Biochemist: Our target is an ASCH domain-containing protein from Oscillatoriophycideae, and the binder is a nanobody.

The target sequence is: MPNNILLLSIKPEYADKILAGKKTVELRRVRTRLEAGDLVLVYVTSPQQILVASLEVERVITENLPQKKKYFWEQVKDKAGITDQDFKQYYQGASLGVAIFFSSINIFDKPIELTTLKKKITDNKSSSKLSLYYRL

The starting nanobody is: DVQLVESGGGLVQAGGSLRLSCAASGFTFRSSHMYWGRQAPGKGREWVSGIADGGDHTAYASSVKGRFTISRDNAKNTLYLQMNNLKPEDTALYYCAKTRISSSRFEFYWGQGTQVTVSS

Predicted structure:
């Protein structure tokens, strides 16, 4: 019963880290509508452009930056699959840190093309509360 | 050639334990993240657990967390799954897996599987 679904576009190596437990949190610079029980669809970008897994959201935290930057990093550093240098670069100039924690992973037997997924969602849930986000 | 050969499956009563093994060859095992998956009759394949190449990070499906423990022995090129407090819903064909990542493809390489049957 998710209210929201995030389409998370990531590089293959980060998808691998999620499946291996090296990455159990997704970092954002903007607020999200995601809450516990919502889904994240892992979309591996070009050239395949396929959905490989879904993740259940465990919890979401938000911290004001730069005031809480150290505290925020300490909560996510062992889970985000990035270095301290990458974290600093990503949040340079940011006023908000958002962390989406995952609890469950479901691997798709067959990759799903994005266009096929969009059609299935639209066709099957025309009155749905489903929300899709793309990461650029 | 990449080979993943699972063993250790069998019939066990609910509440029991089994230890699965996966013998790996044909790739640099210590540099590869490894996974266990399972497939119950008539269902899709479910990711069960993953472990990083160094063994320092693990992840578990919520349905098995606290009951199953993934581990690896990089000297023996072997992946393990210790399954405790088994339930009838754990009945499945269990697969050892790795990812294959190239500039054009993200794929899973799966073993042949070992059957686990949990009687009530």
């Amino acid at each position: 019963m998710p209210n929201n679904i995030l389409l998370l576009s990531i590089k293959p190596e980060y998808a691998d880290k999620i499946l291996a437990g090296k990455k159990t949190v997704e970092l954002r610079r903007v607020r999200t509508r995601l809450e516990a029980g919502d889904l994240v669809l892992v979309y591996v970008t070009s050239p395949q452009q396929i959905l490989v897994a879904s993740l259940e959201v465990e919890r979401v935290i938000t911290e004001n930056l730069p005031q809480k930057k150290k505290y925020f990093w300490e909560q996510v550093k062992d889970k985000a699959g990035i270095t301290d240098q990458d974290f600093k670069q990503y949040y340079q100039g940011a006023s908000l840190g958002v962390a989406i924690f995952f609890s469950s992973i479901n691997i798709f037997d067959k990759p799903i093309e994005l266009t096929t997924l969009k059609k299935k969602i639209t066709d099957n849930k025309s009155s749905s509360k489903l929300s899709l986000y793309y990461r650029l | 050639d990449v080979q993943l050969v699972e063993s250790g499956g069998g019939l066990v009563q609910a509440g029991g334990s089994l230890r699965l093994s996966c013998a790996a060859s044909g790739f640099t095992f210590r540099s590869s993240h490894m996974y266990w998956g399972r497939q119950a009759p008539g269902k899709g394949r479910e990711w069960v657990s993953g472990i990083a190449d160094g063994g320092d990070h693990t992840a578990y499906a919520s349905s098995v967390k606290g009951r199953f423990t993934i581990s690896r022995d990089n000297a023996k090129n072997t992946l393990y799954l210790q399954m405790n407090n088994l339930k009838p819903e754990d009945t499945a064909l269990y697969y050892c897996a790795k990812t294959r990542i190239s500039s054009s493809r993200f794929e899973f390489y799966w073993g042949q599987g070992t059957q686990v049957t949990v009687s009530s």

Where do they meet?

Structural biologist: At a helical stretch of the target carrying D16, L19 and A20, with neighboring strands and loops. The nanobody's Y35 and T99 hydrogen-bond to target D16, its F106 lies against a hydrophobic patch including target V44 and V52, and its framework W47 covers target I105 and I107. Numbering is sequential along each chain, not by antibody convention. All structures and outcomes here are computed predictions, plausible but untested by experiment.

Biochemist: What comes of Y to R at position 35, G to N at 50, S to R at 104 and F to L at 106?

Structural biologist: The design ranks about the same, so the starting sequence remains the current lead. The pose shifts, and in CDR1, R35 trades hydrogen bonding with target D16 for the backbone of target F108. In CDR2, N50 bonds to the backbone of target L19. In CDR3, L106 leaves the patch for target I50 and P111, while R104 stays peripheral. Gains and losses may cancel.

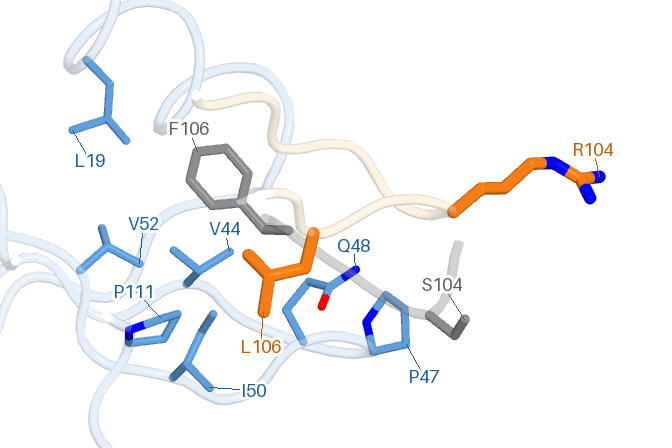
F to L at 106 and S to R at 104 near target V44, Q48 and I50, with old side chains gray, new ones orange and target residues blue. Throughout, dashed lines are the polar contacts of just the one model drawn; a bond that most other predictions lack is treated as absent in the text.

Biochemist: And H to N at position 33 with E to D at 107?

Structural biologist: This pair is predicted to boost binding and becomes the current lead. In CDR1, H33 rests against target D16, A20 and K22; N33 gives up the lysine but hydrogen-bonds to the aspartate, a natural partner for an amide. In CDR3, D107 only grazes target Q48, so the new bond is the likelier cause, though neither substitution is isolated.

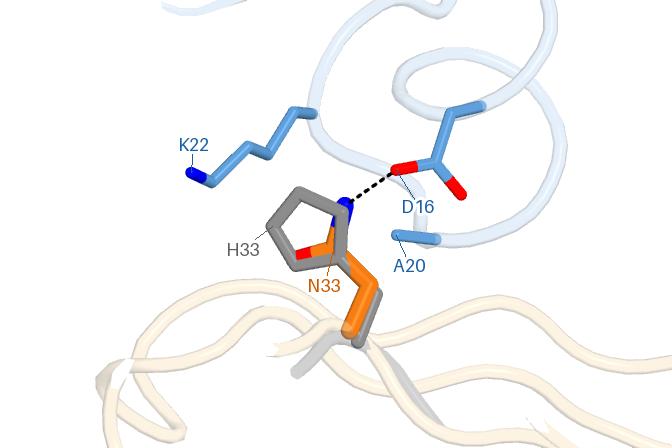
H to N at 33 beside target D16, A20 and K22.

Biochemist: What about Y to R at position 35, G to V at 50, S to I at 104 and F to L at 106?

Structural biologist: That design ranks worse. V50 adds nonpolar contact with target L19, A20 and I107, but the pose moves, L106 leaves the patch and I104 finds no partner. Binder positions 35 and 99 stop hydrogen-bonding to target D16, and a new bond from the nanobody's I101 backbone apparently cannot compensate.

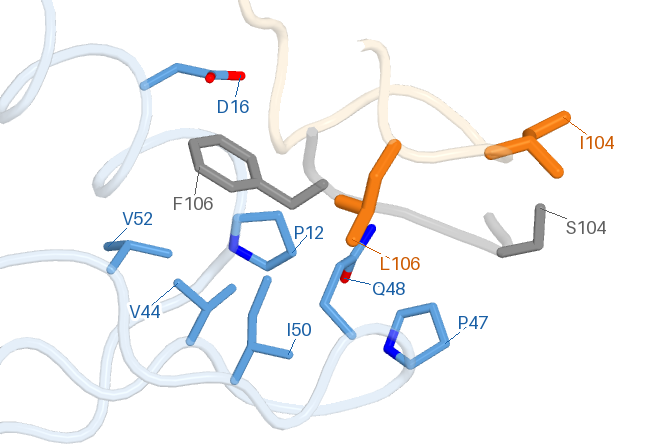
F to L at 106 and S to I at 104 near target P47, Q48 and I50.

Biochemist: How does S to Y at position 104 with F to A at 108 fare?

Structural biologist: It is expected to reduce affinity. Y104 gains contact with target P47, but alanine cannot reach target L19 and I107 as the CDR3 phenylalanine does. The backbone bond from binder F106 to target Q48 also disappears. A contact at the rim seems poor payment for those losses.

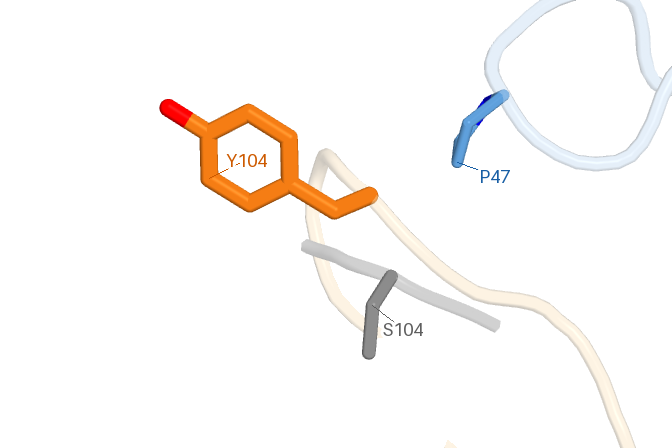
S to Y at 104 beside target P47.

Biochemist: And R to H at position 105 with F to S at 108?

Structural biologist: The calculation strongly disfavors it and cannot place the nanobody reliably. In the current lead, R105 lies against target Q48, and F108 against target L19 and I107. Losing that ring again is a plausible cause, although histidine may contribute.

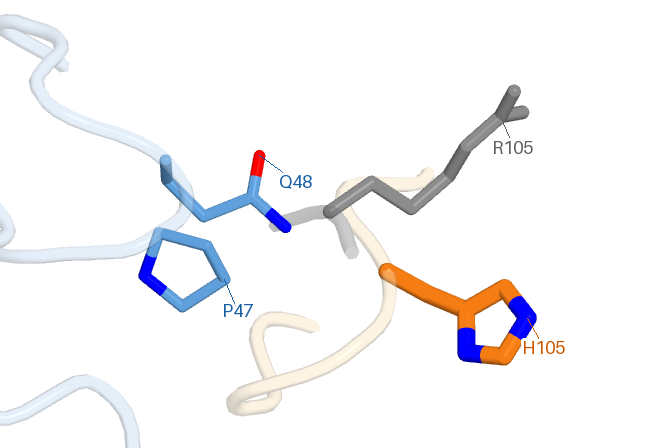
R to H at 105 near target P47 and Q48.

Biochemist: What of T to V at position 99 with R to S at 105?

Structural biologist: This CDR3 pair is predicted to diminish binding. Valine resembles threonine in shape but lacks the hydroxyl that bonds to target D16, and the short S105 only brushes target Q48, where arginine packs. Either loss could matter.

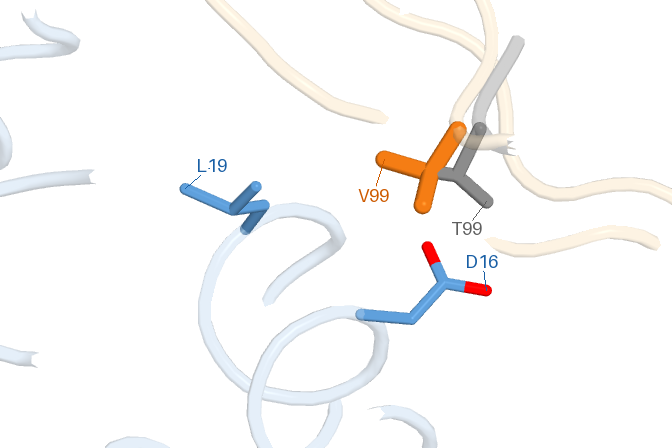
T to V at 99 near target D16 and L19.

Biochemist: How about Y to K at position 35 with S to W at 103?

Structural biologist: It ranks far worse, with no dependable pose. Y35 hydrogen-bonds to target D16 while covering target L19 and A20, a double role that flexible lysine probably cannot fill. Tryptophan also adds bulk in CDR3, where serine just skims target P47.

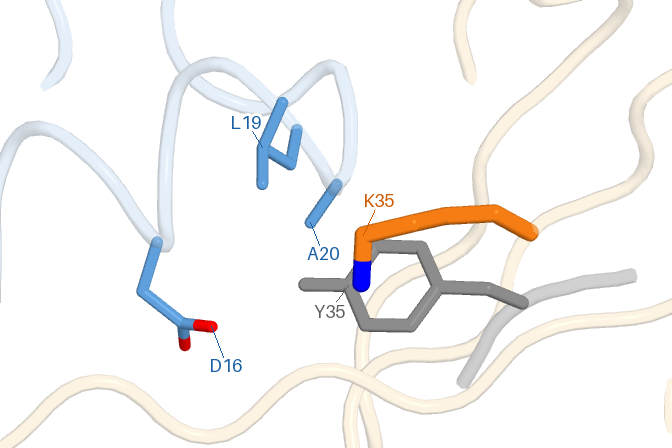
Y to K at 35 beside target D16, L19 and A20.

Biochemist: What follows from R to S at position 30, H to G at 57, A to L at 59 and F to P at 106?

Structural biologist: The design is expected to enhance affinity and becomes the current lead. In CDR2, L59 lies snugly against target L19, A20, G21 and I105, a largely nonpolar surface that alanine hardly reaches, while G57 gives up histidine's packing. S30 in CDR1 makes no lasting contact.

The pose shifts too. P106 sits on target I50, and the nanobody's I101 now occupies the hydrophobic patch. Binder Y35 bonds to the backbone of target L19, while binder N33 loses its bond to target D16. Better hydrophobic coverage may explain the gain, but no single substitution can take the credit.

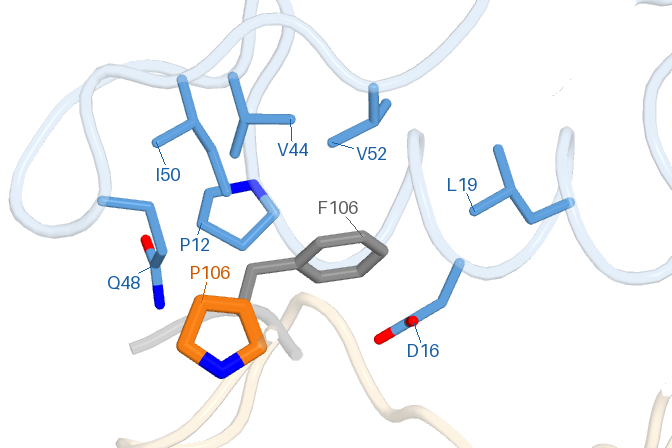
F to P at 106 near target V44, Q48, I50 and V52.

Biochemist: And S to Y at position 32 with R to S at 105?

Structural biologist: Predicted binding is essentially unchanged, so the current lead stays. Neither position 32 in CDR1 nor 105 steadily touches the target, before or after. Elsewhere, binder N33 gains a bond to the backbone of target D16, and binder I101 loses contact with target V52.

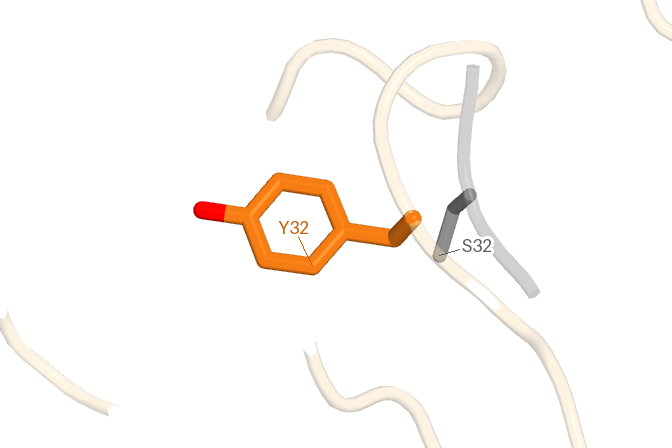
S to Y at 32, with no target residue near enough to draw.

Biochemist: What about D to S at position 56, R to E at 100, I to L at 101 and P to W at 106?

Structural biologist: That is computed to be highly unfavorable. Serine removes the salt bridge from D56 in CDR2 to target K22, and E100 has no partner. In a shifted pose, W106 takes the patch and L101 moves out to target P12 and E13, losing isoleucine's backbone bonds to target D16 and Q48. Binder Y35 also loses its bond to target L19. Filling the patch is apparently insufficient on its own.

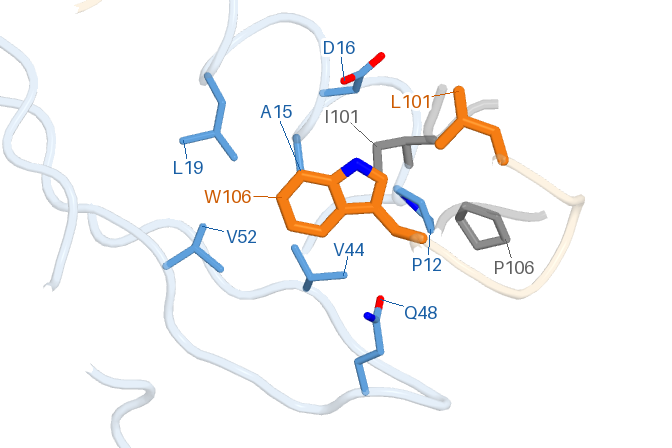
I to L at 101 and P to W at 106 near target P12, D16 and V44, with the old binder laid onto the new pose.

Biochemist: Suppose we take N to H at position 33, L to A at 59, R to S at 105 and D to E at 107?

Structural biologist: The design ranks far worse and yields no trustworthy pose. Of the replaced residues, only L59 has substantial contact, spanning target L19, A20, G21 and I105. Shortening it is the natural suspect, though the other substitutions cloud the inference.

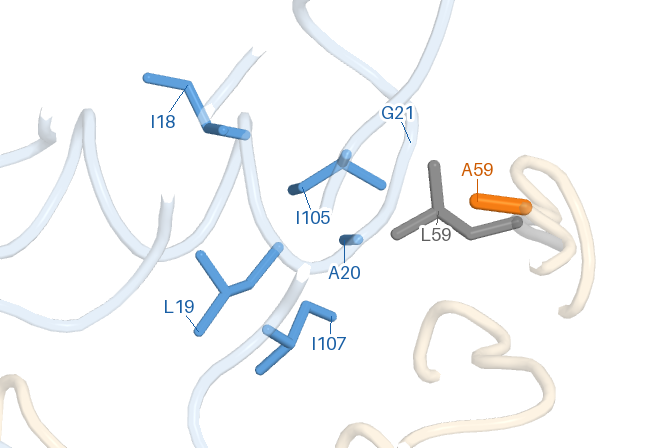
L to A at 59 near target L19, A20 and I105, with the variant laid onto the earlier design's pose.

Biochemist: And Y to H at position 35, G to I at 57, L to F at 59 and I to T at 101?

Structural biologist: These are predicted to diminish binding sharply, and the new contacts are uncertain. Threonine offers less nonpolar surface than I101 to target A15, L19, V44 and V52. The other substitutions may disturb the fit around target L19 to G21, including the hydrogen bond from binder Y35.

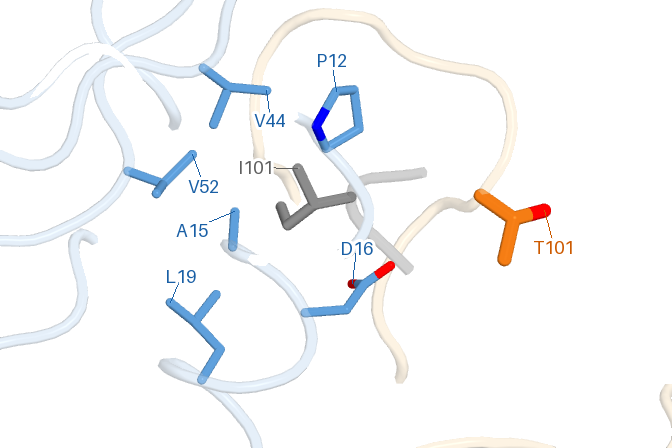
I to T at 101 near target A15, L19, V44 and V52, with the variant laid onto the earlier design's pose.

Biochemist: How does S to Y at position 32 with T to L at 99 fare?

Structural biologist: It is favored by the calculation and becomes the current lead. T99 has no steady contact in this pose, so replacing it sacrifices no bond to the target. Yet L99 only grazes target L19 and Y32 stays clear, so their own contacts explain little. The benefit may be indirect: binder N33 bonds to the backbone of target D16, framework R45 forms a salt bridge with target D109, and binder T58 pairs backbones with target A20.

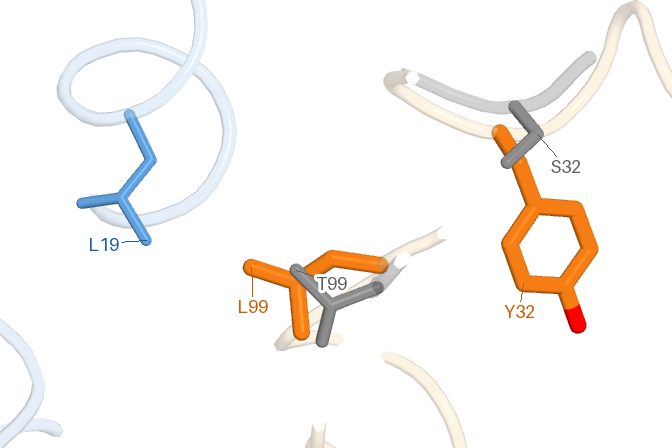
T to L at 99 and S to Y at 32, shown with target L19.

Biochemist: What about G to H at position 57 with P to L at 106?

Structural biologist: This is expected to reduce affinity greatly, and no convincing pose emerges. G57 lies close to target A20 through K22, and P106 rests on target Q48 and I50. Histidine fits the starting pose but may crowd this one, while losing proline's rigidity may loosen CDR3.

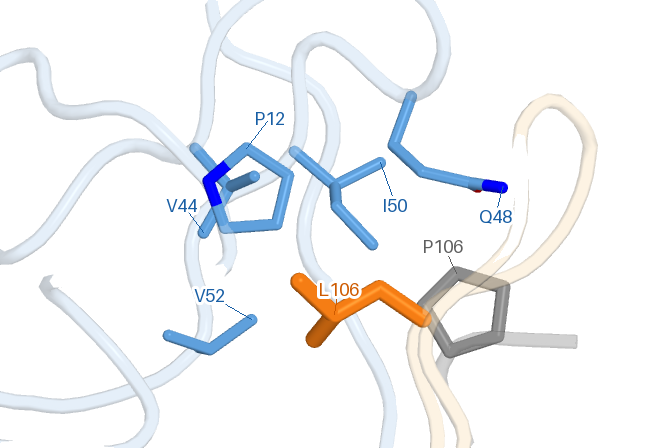
P to L at 106 near target Q48 and I50.

Biochemist: And N to H at position 33, D to E at 56, S to H at 102 and F to N at 108?

Structural biologist: The design is strongly disfavored by the calculation, with no reliable placement. In the current lead, N33 and CDR3's S102 hydrogen-bond to target D16, D56 pairs with target K22, and F108 covers target I107 and D109. Larger polar residues may spoil the bonding geometry, and asparagine removes an aromatic surface, but the effects cannot be separated.

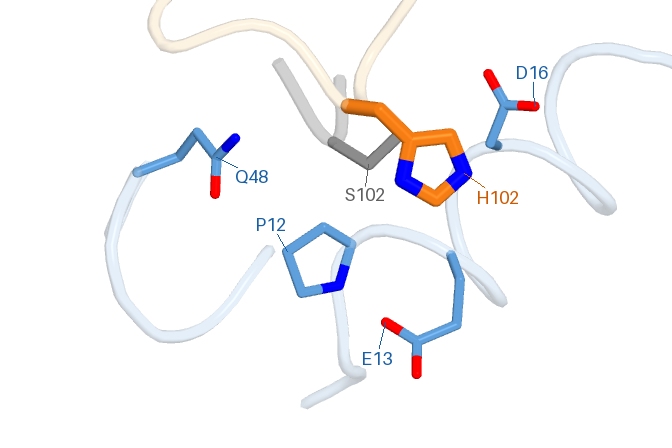
S to H at 102 near target P12, E13, D16 and Q48.

Biochemist: What comes of T to D at position 58 with L to N at 99?

Structural biologist: It ranks about level and is not carried forward. Position 58 in CDR2 bonds to target A20 through its backbone, which aspartate preserves. N99 brushes target L19 much as leucine does, suggesting that position 99 need not be hydrophobic.

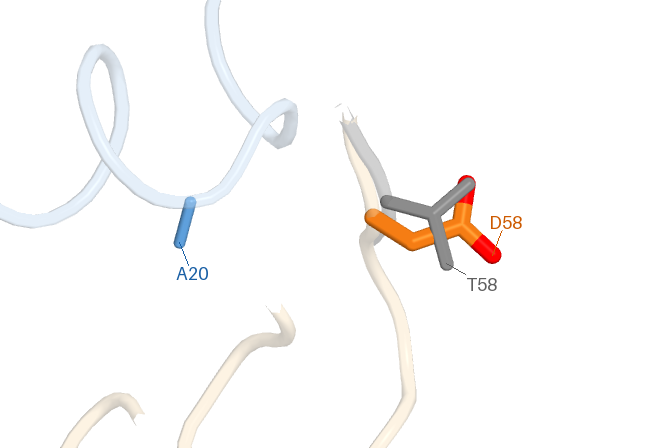
T to D at 58 beside target A20.

Biochemist: Which design is best overall?

Structural biologist: The current lead, which ranks far better than the start and has a confidently predicted interface. It carries S30, Y32, N33, G57, L59, L99, P106 and D107.

Its sequence is: DVQLVESGGGLVQAGGSLRLSCAASGFTFSSYNMYWGRQAPGKGREWVSGIADGGDGTLYASSVKGRFTISRDNAKNTLYLQMNNLKPEDTALYYCAKLRISSSRPDFYWGQGTQVTVSS

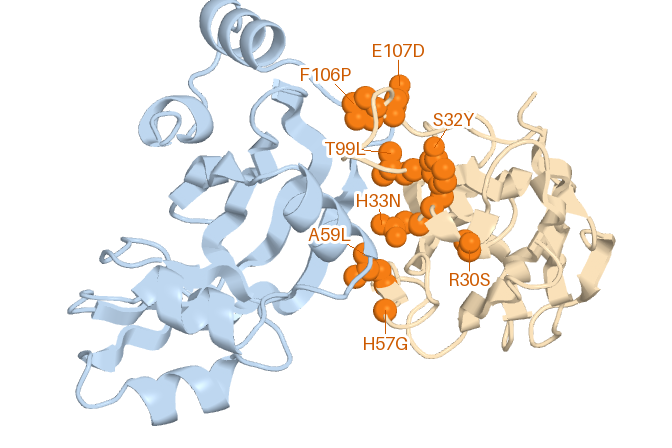
The whole final complex, with the target pale blue, the binder pale orange and side chains that differ from the start as orange spheres.

Biochemist: So what does this target want from a binder?

Structural biologist: The predictions favor hydrophobic coverage around target L19. Aliphatic I101 fills the patch by target V44 and V52, aliphatic L59 spans target A20 and I105, and the nanobody's aromatic Y35, W47 and F108 gather on target I107. Around that core, they favor small polar residues at 33 and 102 for target D16, acidic D56 for target K22 and basic R45 for target D109, with compact residues at binder positions 57 and 106.

Binder positions 58, 99 and 105 appear more tolerant in this pose. The calculation disfavors designs that remove the ring at 108, shorten 59, make 101 polar or enlarge 57 and 106, though each of those lessons rests on substitutions made in combination.